Engineer: The target is caspase b-like isoform X2 from Osmeridae, possibly just one domain. Its sequence is: MATFKLLKILEGLELKELKEFQWHLCQGADSFEAIPRGRMERLDRQDTVDLMVRKWPENAKAVTLEILRKMDQNGLAERLVVQSRA

The starting minibinder has 92 residues: NNKKALFSILAKDKNGKPVYELWAFDEGDNARILVVIFGGVVSEKTNKKALKRLLKLLKKYSDSVELFKDEDDFILEATMPKKKAKKFKKEL

The predicted pose of the binder on its target:
């Protein structure tokens, strides 16, 4: 389960960036269908990760990477990809 | 947060499921290619087919290809001159 890895990545987002990340979850994208907006707007980082992992047990990492790519958060995306090498 | 990519790509299978995501990071005269090939999302056959193709293509343009595994995902990393990265991108 990648819950802890994803939480560490979202901790790298400032509050405004977290809201932007959540906005992308509500829009949907290539790797995932939108989450209803009412479920997202009051969630903290841990709640957001828990929701993603519950909804996409095998795809949450891919969803996170797609959103980070769309946000131009390439440093966080790189960290998520190489996190286990160290 | 301000790491620059020359390009990035999400590749999907016919059902819309992510197969791999790739970044080419700008490192001056070179591009550093980082790929995650998702193992838990598509069939093992599709996953291994993507790995074989990407590995062959990266080795065509780079002498520095590294492969490692993270849980079910394959991670590829390679460095190549930017002009070769343009050719690599066209063949993806």

What is the site like?

Analyst: It is mostly helical, with the target's Leu65, Ala77 and Val81 among charged residues such as Lys61, Glu66, Arg69, Glu78 and Arg85. Every structure and outcome here is computed, not measured.

Engineer: Does changing the binder's Pro18 to Asn and Glu77 to Gly make it stick better?

Analyst: No, predicted binding is worse. In its loop, Pro18 rests against the target's Ser31 and Ala62, which Asn only grazes. Gly77, on a strand, loses the salt bridge to target Arg85. Either loss could matter.

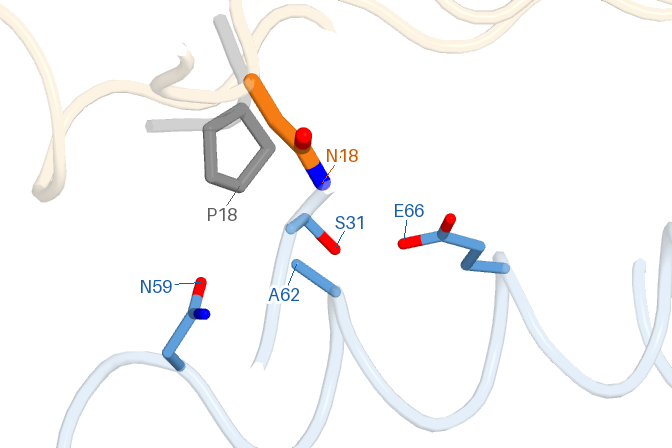
Pro18 to Asn near target Ser31, Ala62 and Glu66, with the old side chain gray, the new orange and the target blue. Each close-up shows one of several predicted models, with close polar atoms joined by dashes; the text follows the consensus of the predictions, so the two can differ.

Engineer: After Lys3 to Glu and Leu10 to Met, how well does it bind?

Analyst: Probably less well than the start. Loop residue 3 keeps its backbone hydrogen bond to target Asn74 but loses its salt bridge to Glu78, which an acid might repel. Met10 retains Leu's contact with target Glu66, but not Asp30.

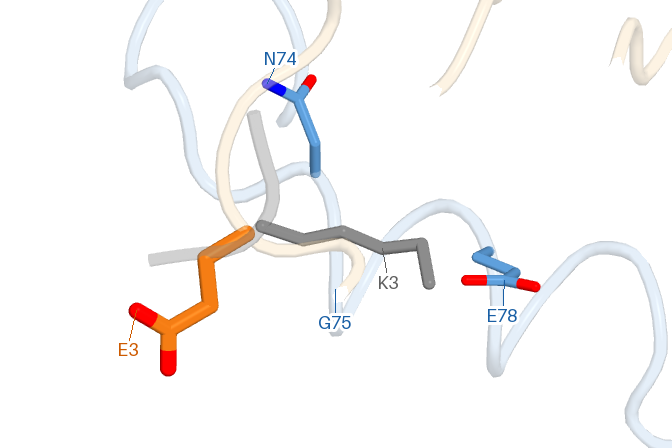
Lys3 to Glu near target Asn74 and Glu78.

Engineer: What happens to binding with Asn1 to Ser and Asp70 to Tyr?

Analyst: It likely stays put. Residue 1 only skims the target either way. Tyr70 gives up salt bridges to target Lys5 and Lys61, but hydrogen-bonds to Lys5 and the Gln83 backbone and lies against Val81 and Val82, perhaps an even trade.

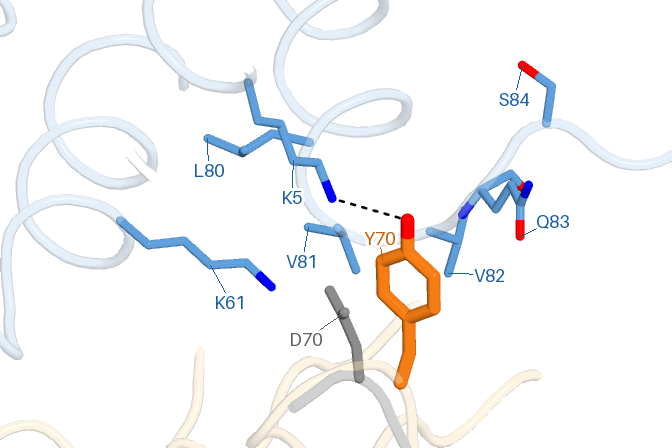
Asp70 to Tyr near target Lys5, Lys61 and Val81.

Engineer: Do Ala5 to Val, Ser8 to Thr and Glu21 to Met improve binding?

Analyst: Yes, the prediction improves, making this design the current lead. Val5 settles against target Asn74, and Thr8 adds a hydrogen bond to Arg69. On the second strand, Met21 trades Glu's salt bridge with target Arg69 for packing against Glu66, while still touching Leu65. A flexible nonpolar chain may suit that spot, though the substitutions share the credit.

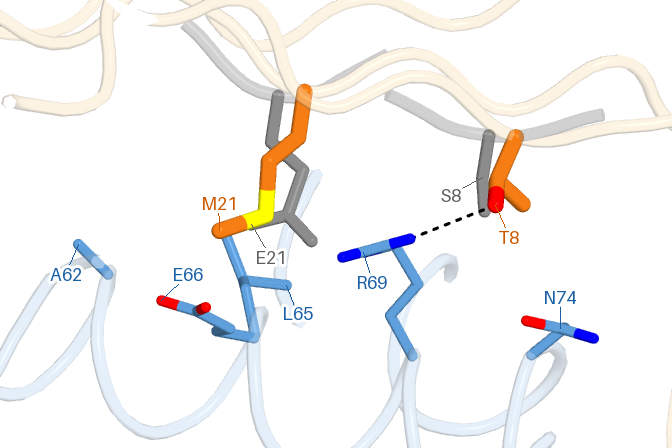
Glu21 to Met and Ser8 to Thr near target Leu65, Glu66 and Arg69.

Engineer: How well does the lead bind after Met21 to Ala and Trp23 to Phe?

Analyst: Probably far less well. Ala21 is too short to reach target Leu65 and Glu66. On the same strand, Phe23 keeps target Ala77 and meets Arg69, but loses Trp's contact with Leu65 and hydrogen bond to Asn74. Shrinking both plausibly hollows out the interface.

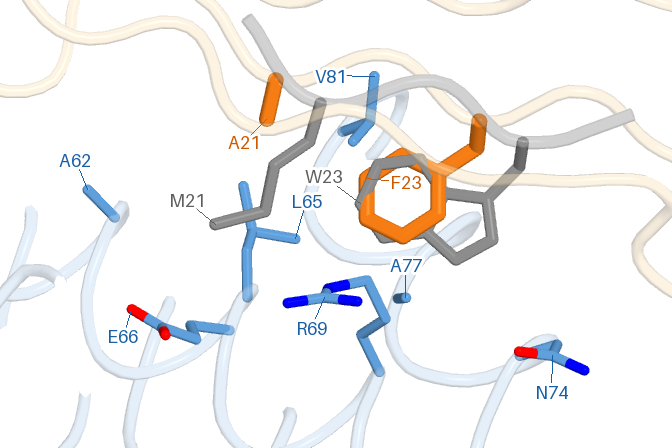
Trp23 to Phe and Met21 to Ala near target Leu65, Asn74 and Ala77.

Engineer: What happens in the Arg32 to Phe, Asp73 to Glu design?

Analyst: Binding likely goes down. Arg32, on the third strand, pairs with target Glu78, which Phe hardly reaches. Glu73 preserves the salt bridge to target Lys61, so I suspect the lost charge at 32, though it isn't isolated.

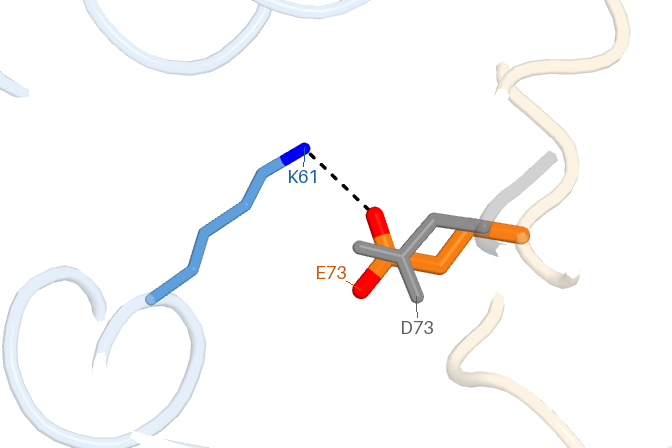
Asp73 to Glu beside target Lys61.

Engineer: Do Phe68 to Arg and Glu77 to Asp strengthen binding?

Analyst: No, modelled binding stays roughly level with the lead. Arg68 still lies against target Arg85, now charge against like charge, and hydrogen-bonds to Ser84 and the Val81 backbone. The shorter Asp77 loses the bridge to Arg85. Gains and losses may cancel.

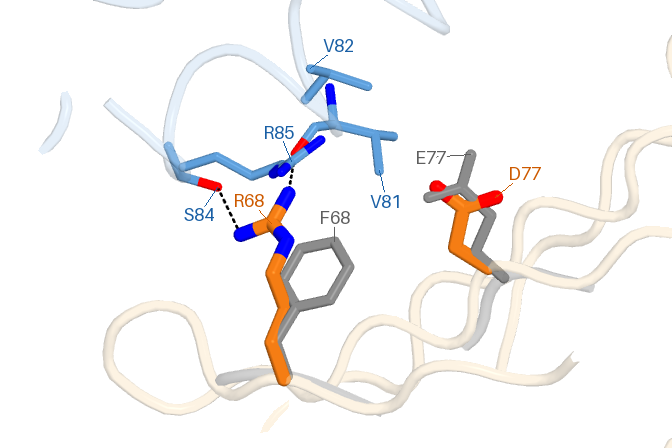
Phe68 to Arg and Glu77 to Asp near target Val81, Ser84 and Arg85.

Engineer: And how does it bind after Val5 to Leu and Pro18 to Glu?

Analyst: Probably less well than the lead. Leu5 touches target Asn74 as Val does. Glu18 gains a hydrogen bond to target Ser31 but brings negative charge near Glu66. Both designs replacing Pro18 fall back, hinting that its rigid ring suits this loop.

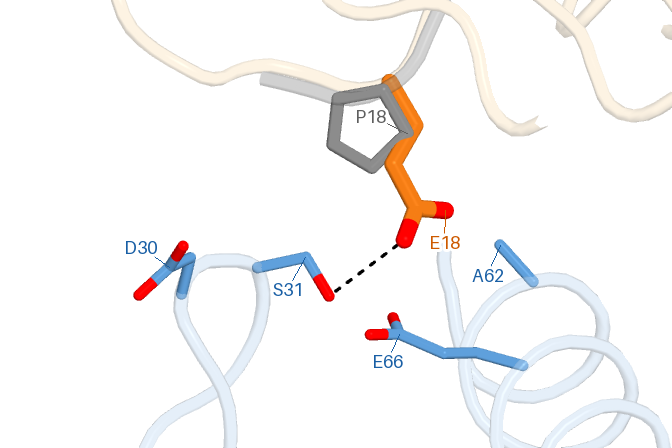
Pro18 to Glu near target Ser31 and Glu66.

Engineer: What happens with Gly16 to Leu, Phe68 to Leu and Asp73 to Leu?

Analyst: Binding likely holds steady. Loop residue 16 loses only a faint contact with target Asp30, and Leu68 still leans on Arg85. Leu73 rests against target Lys61 in place of a salt bridge, suggesting that charge pair is dispensable.

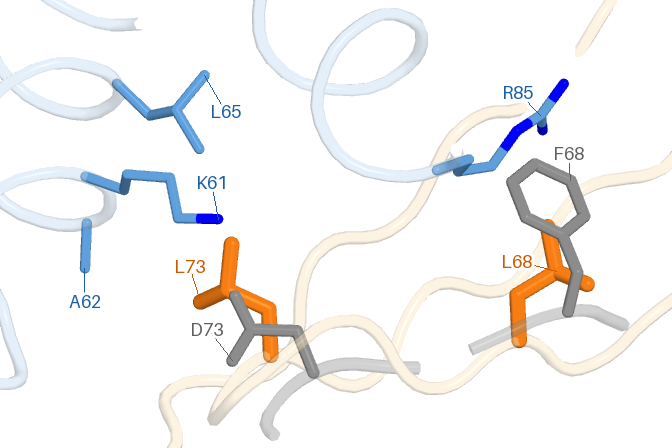
Asp73 to Leu and Phe68 to Leu near target Lys61 and Arg85.

Engineer: Do Tyr20 to Phe and Leu67 to Ile make it stick better?

Analyst: Yes, predicted binding improves, and this becomes the current lead. Neither strand position makes lasting target contact, before or after. The binder's Leu10 now reaches target Glu66, and Met21 reaches Arg69. The sheet may sit differently, but direct contacts don't explain the gain.

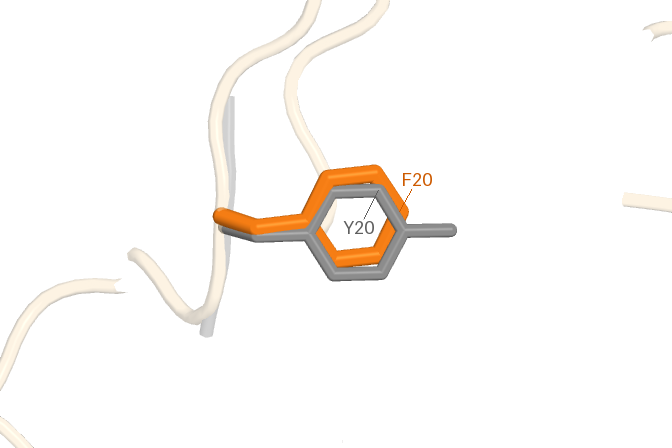
Tyr20 to Phe, with no target residue close enough to draw.

Engineer: After Ile9 to Val, Val41 to Ala and Ile75 to Val, how well does it bind?

Analyst: Probably about as well as the new lead. Residues 9 and 41 only brush the target, near Arg69 and Asn59 respectively, and Val75 still meets target Val81. The binder's Asp70 loses its bridge to target Lys5 without evident cost.

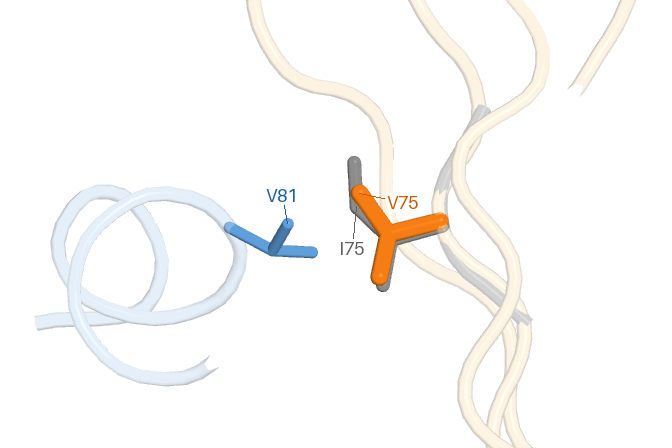
Ile75 to Val beside target Val81.

Engineer: What happens with just Ile9 to Val and Ile75 to Val?

Analyst: Binding likely stays put. Each strand residue loses a methyl group but stays branched and nonpolar, apparently enough for position 75 to cover target Val81.

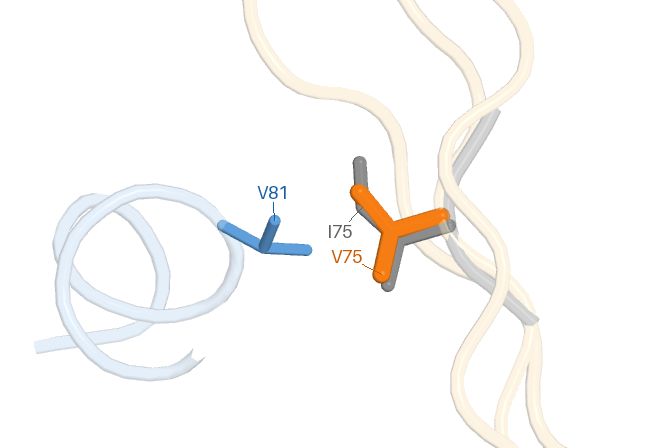
Ile75 to Val next to target Val81.

Engineer: Do Lys3 to Gln, Ile75 to Val and Glu77 to Arg help?

Analyst: No, expected binding stays about where it is. Gln3 touches target Gly75 but loses the bridge to Glu78, Val75 keeps Val81, and Arg77 faces Arg85 with like charge. Neither lost bridge looks essential, so the earlier setback with Glu3 may reflect repulsion or the accompanying Met10.

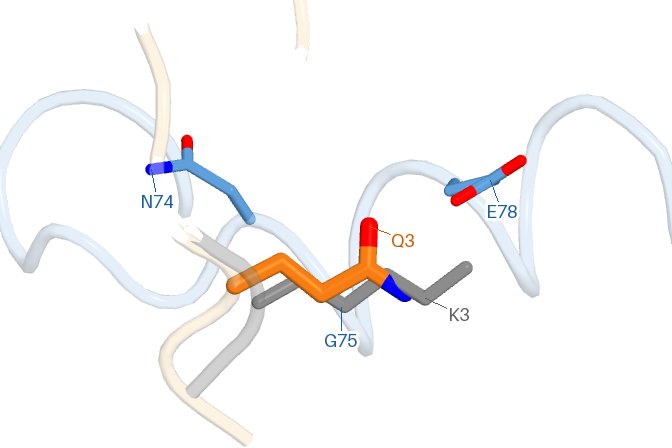
Lys3 to Gln near target Gly75 and Glu78.

Engineer: How well does it bind after Ile37 to Val and Val41 to Ala?

Analyst: Probably about as well as before. Strand residue 37 has no stable target contact, and Ala41 still grazes target Asn59 from its loop, so little is lost.

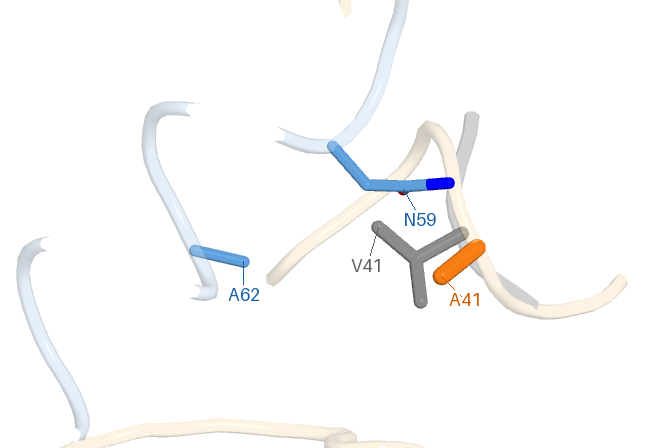
Val41 to Ala near target Asn59 and Ala62.

Engineer: What happens with Val5 to Phe and Asp73 to Phe?

Analyst: Binding likely drops sharply. Phe5 touches target Asn74, and Phe73 replaces the salt bridge to Lys61 with packing. The binder shifts, its Asn1 and Lys3 losing hold of target Gly75. Since Leu73 is tolerated, ring bulk at either position is a likelier cause than lost charge.

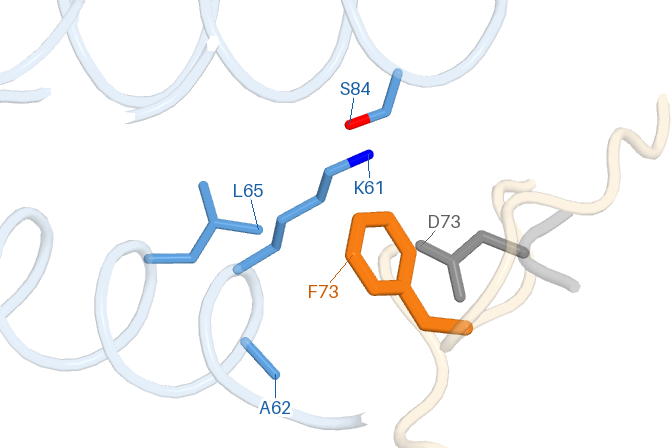
Asp73 to Phe near target Lys61 and Leu65.

Engineer: Do Val41 to Ala and Asn47 to Gln tighten binding?

Analyst: No, the prediction is about level. Ala41 again just skims target Asn59, and residue 47, in the binder's helix, makes no persistent target contact as either amide.

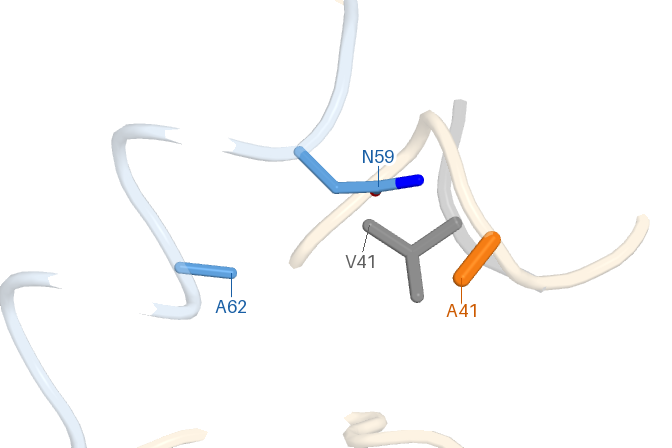
Val41 to Ala beside target Asn59 and Ala62.

Engineer: After Val36 to Asn and Pro81 to Ser, how well does it bind?

Analyst: Probably better, so it becomes the current lead. On the third strand, Asn36 keeps the contact with target Val81 and adds a hydrogen bond to Lys61, which Val's side chain cannot make. The binder's Lys12 also gains a bridge to target Glu66. Ser81 stays off the target, but could contribute by relaxing its strand.

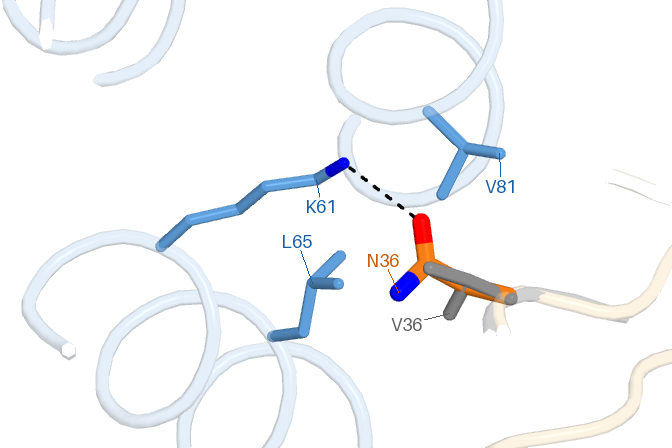
Val36 to Asn near target Lys61 and Val81.

Engineer: Which design is best overall?

Analyst: That last one, predicted to bind far better than the start, with a confidently modelled interface. It carries Val5, Thr8, Phe20, Met21, Asn36, Ile67 and Ser81: NNKKVLFTILAKDKNGKPVFMLWAFDEGDNARILVNIFGGVVSEKTNKKALKRLLKLLKKYSDSVEIFKDEDDFILEATMSKKKAKKFKKEL

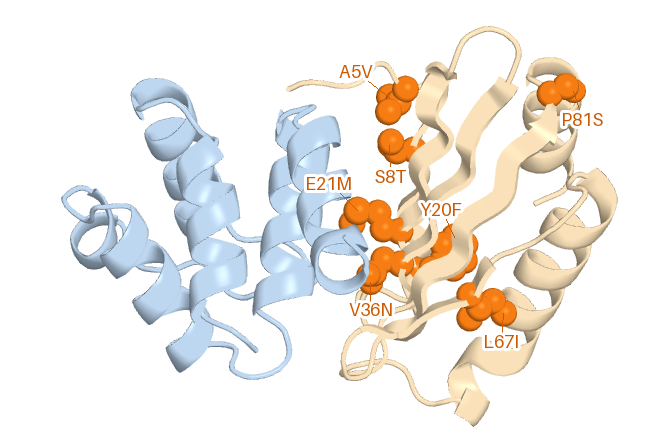
The final complex, target pale blue and binder pale orange, with changed side chains as orange spheres.

Engineer: What does this target want from a binder?

Analyst: The predictions favor large nonpolar side chains, the binder's Met21 and Trp23, over target Leu65, with Leu34 and Ile or Val at 75 against target Val81. Around that center they favor the binder's Val5 by target Asn74, Thr8 hydrogen-bonding to Arg69, Asn36 to Lys61, Arg32 paired with Glu78, and Pro18 by Ser31. Away from the interface, binder Phe20 and Ile67 are favored together, while positions 41, 68, 70 and 77 show some latitude.

They disfavor shrinking binder positions 21 and 23 together, placing Phe at both 5 and 73, and putting acids at 3 or 18, near the target's glutamates. These substitutions all come in combinations, so individual contributions remain inferences.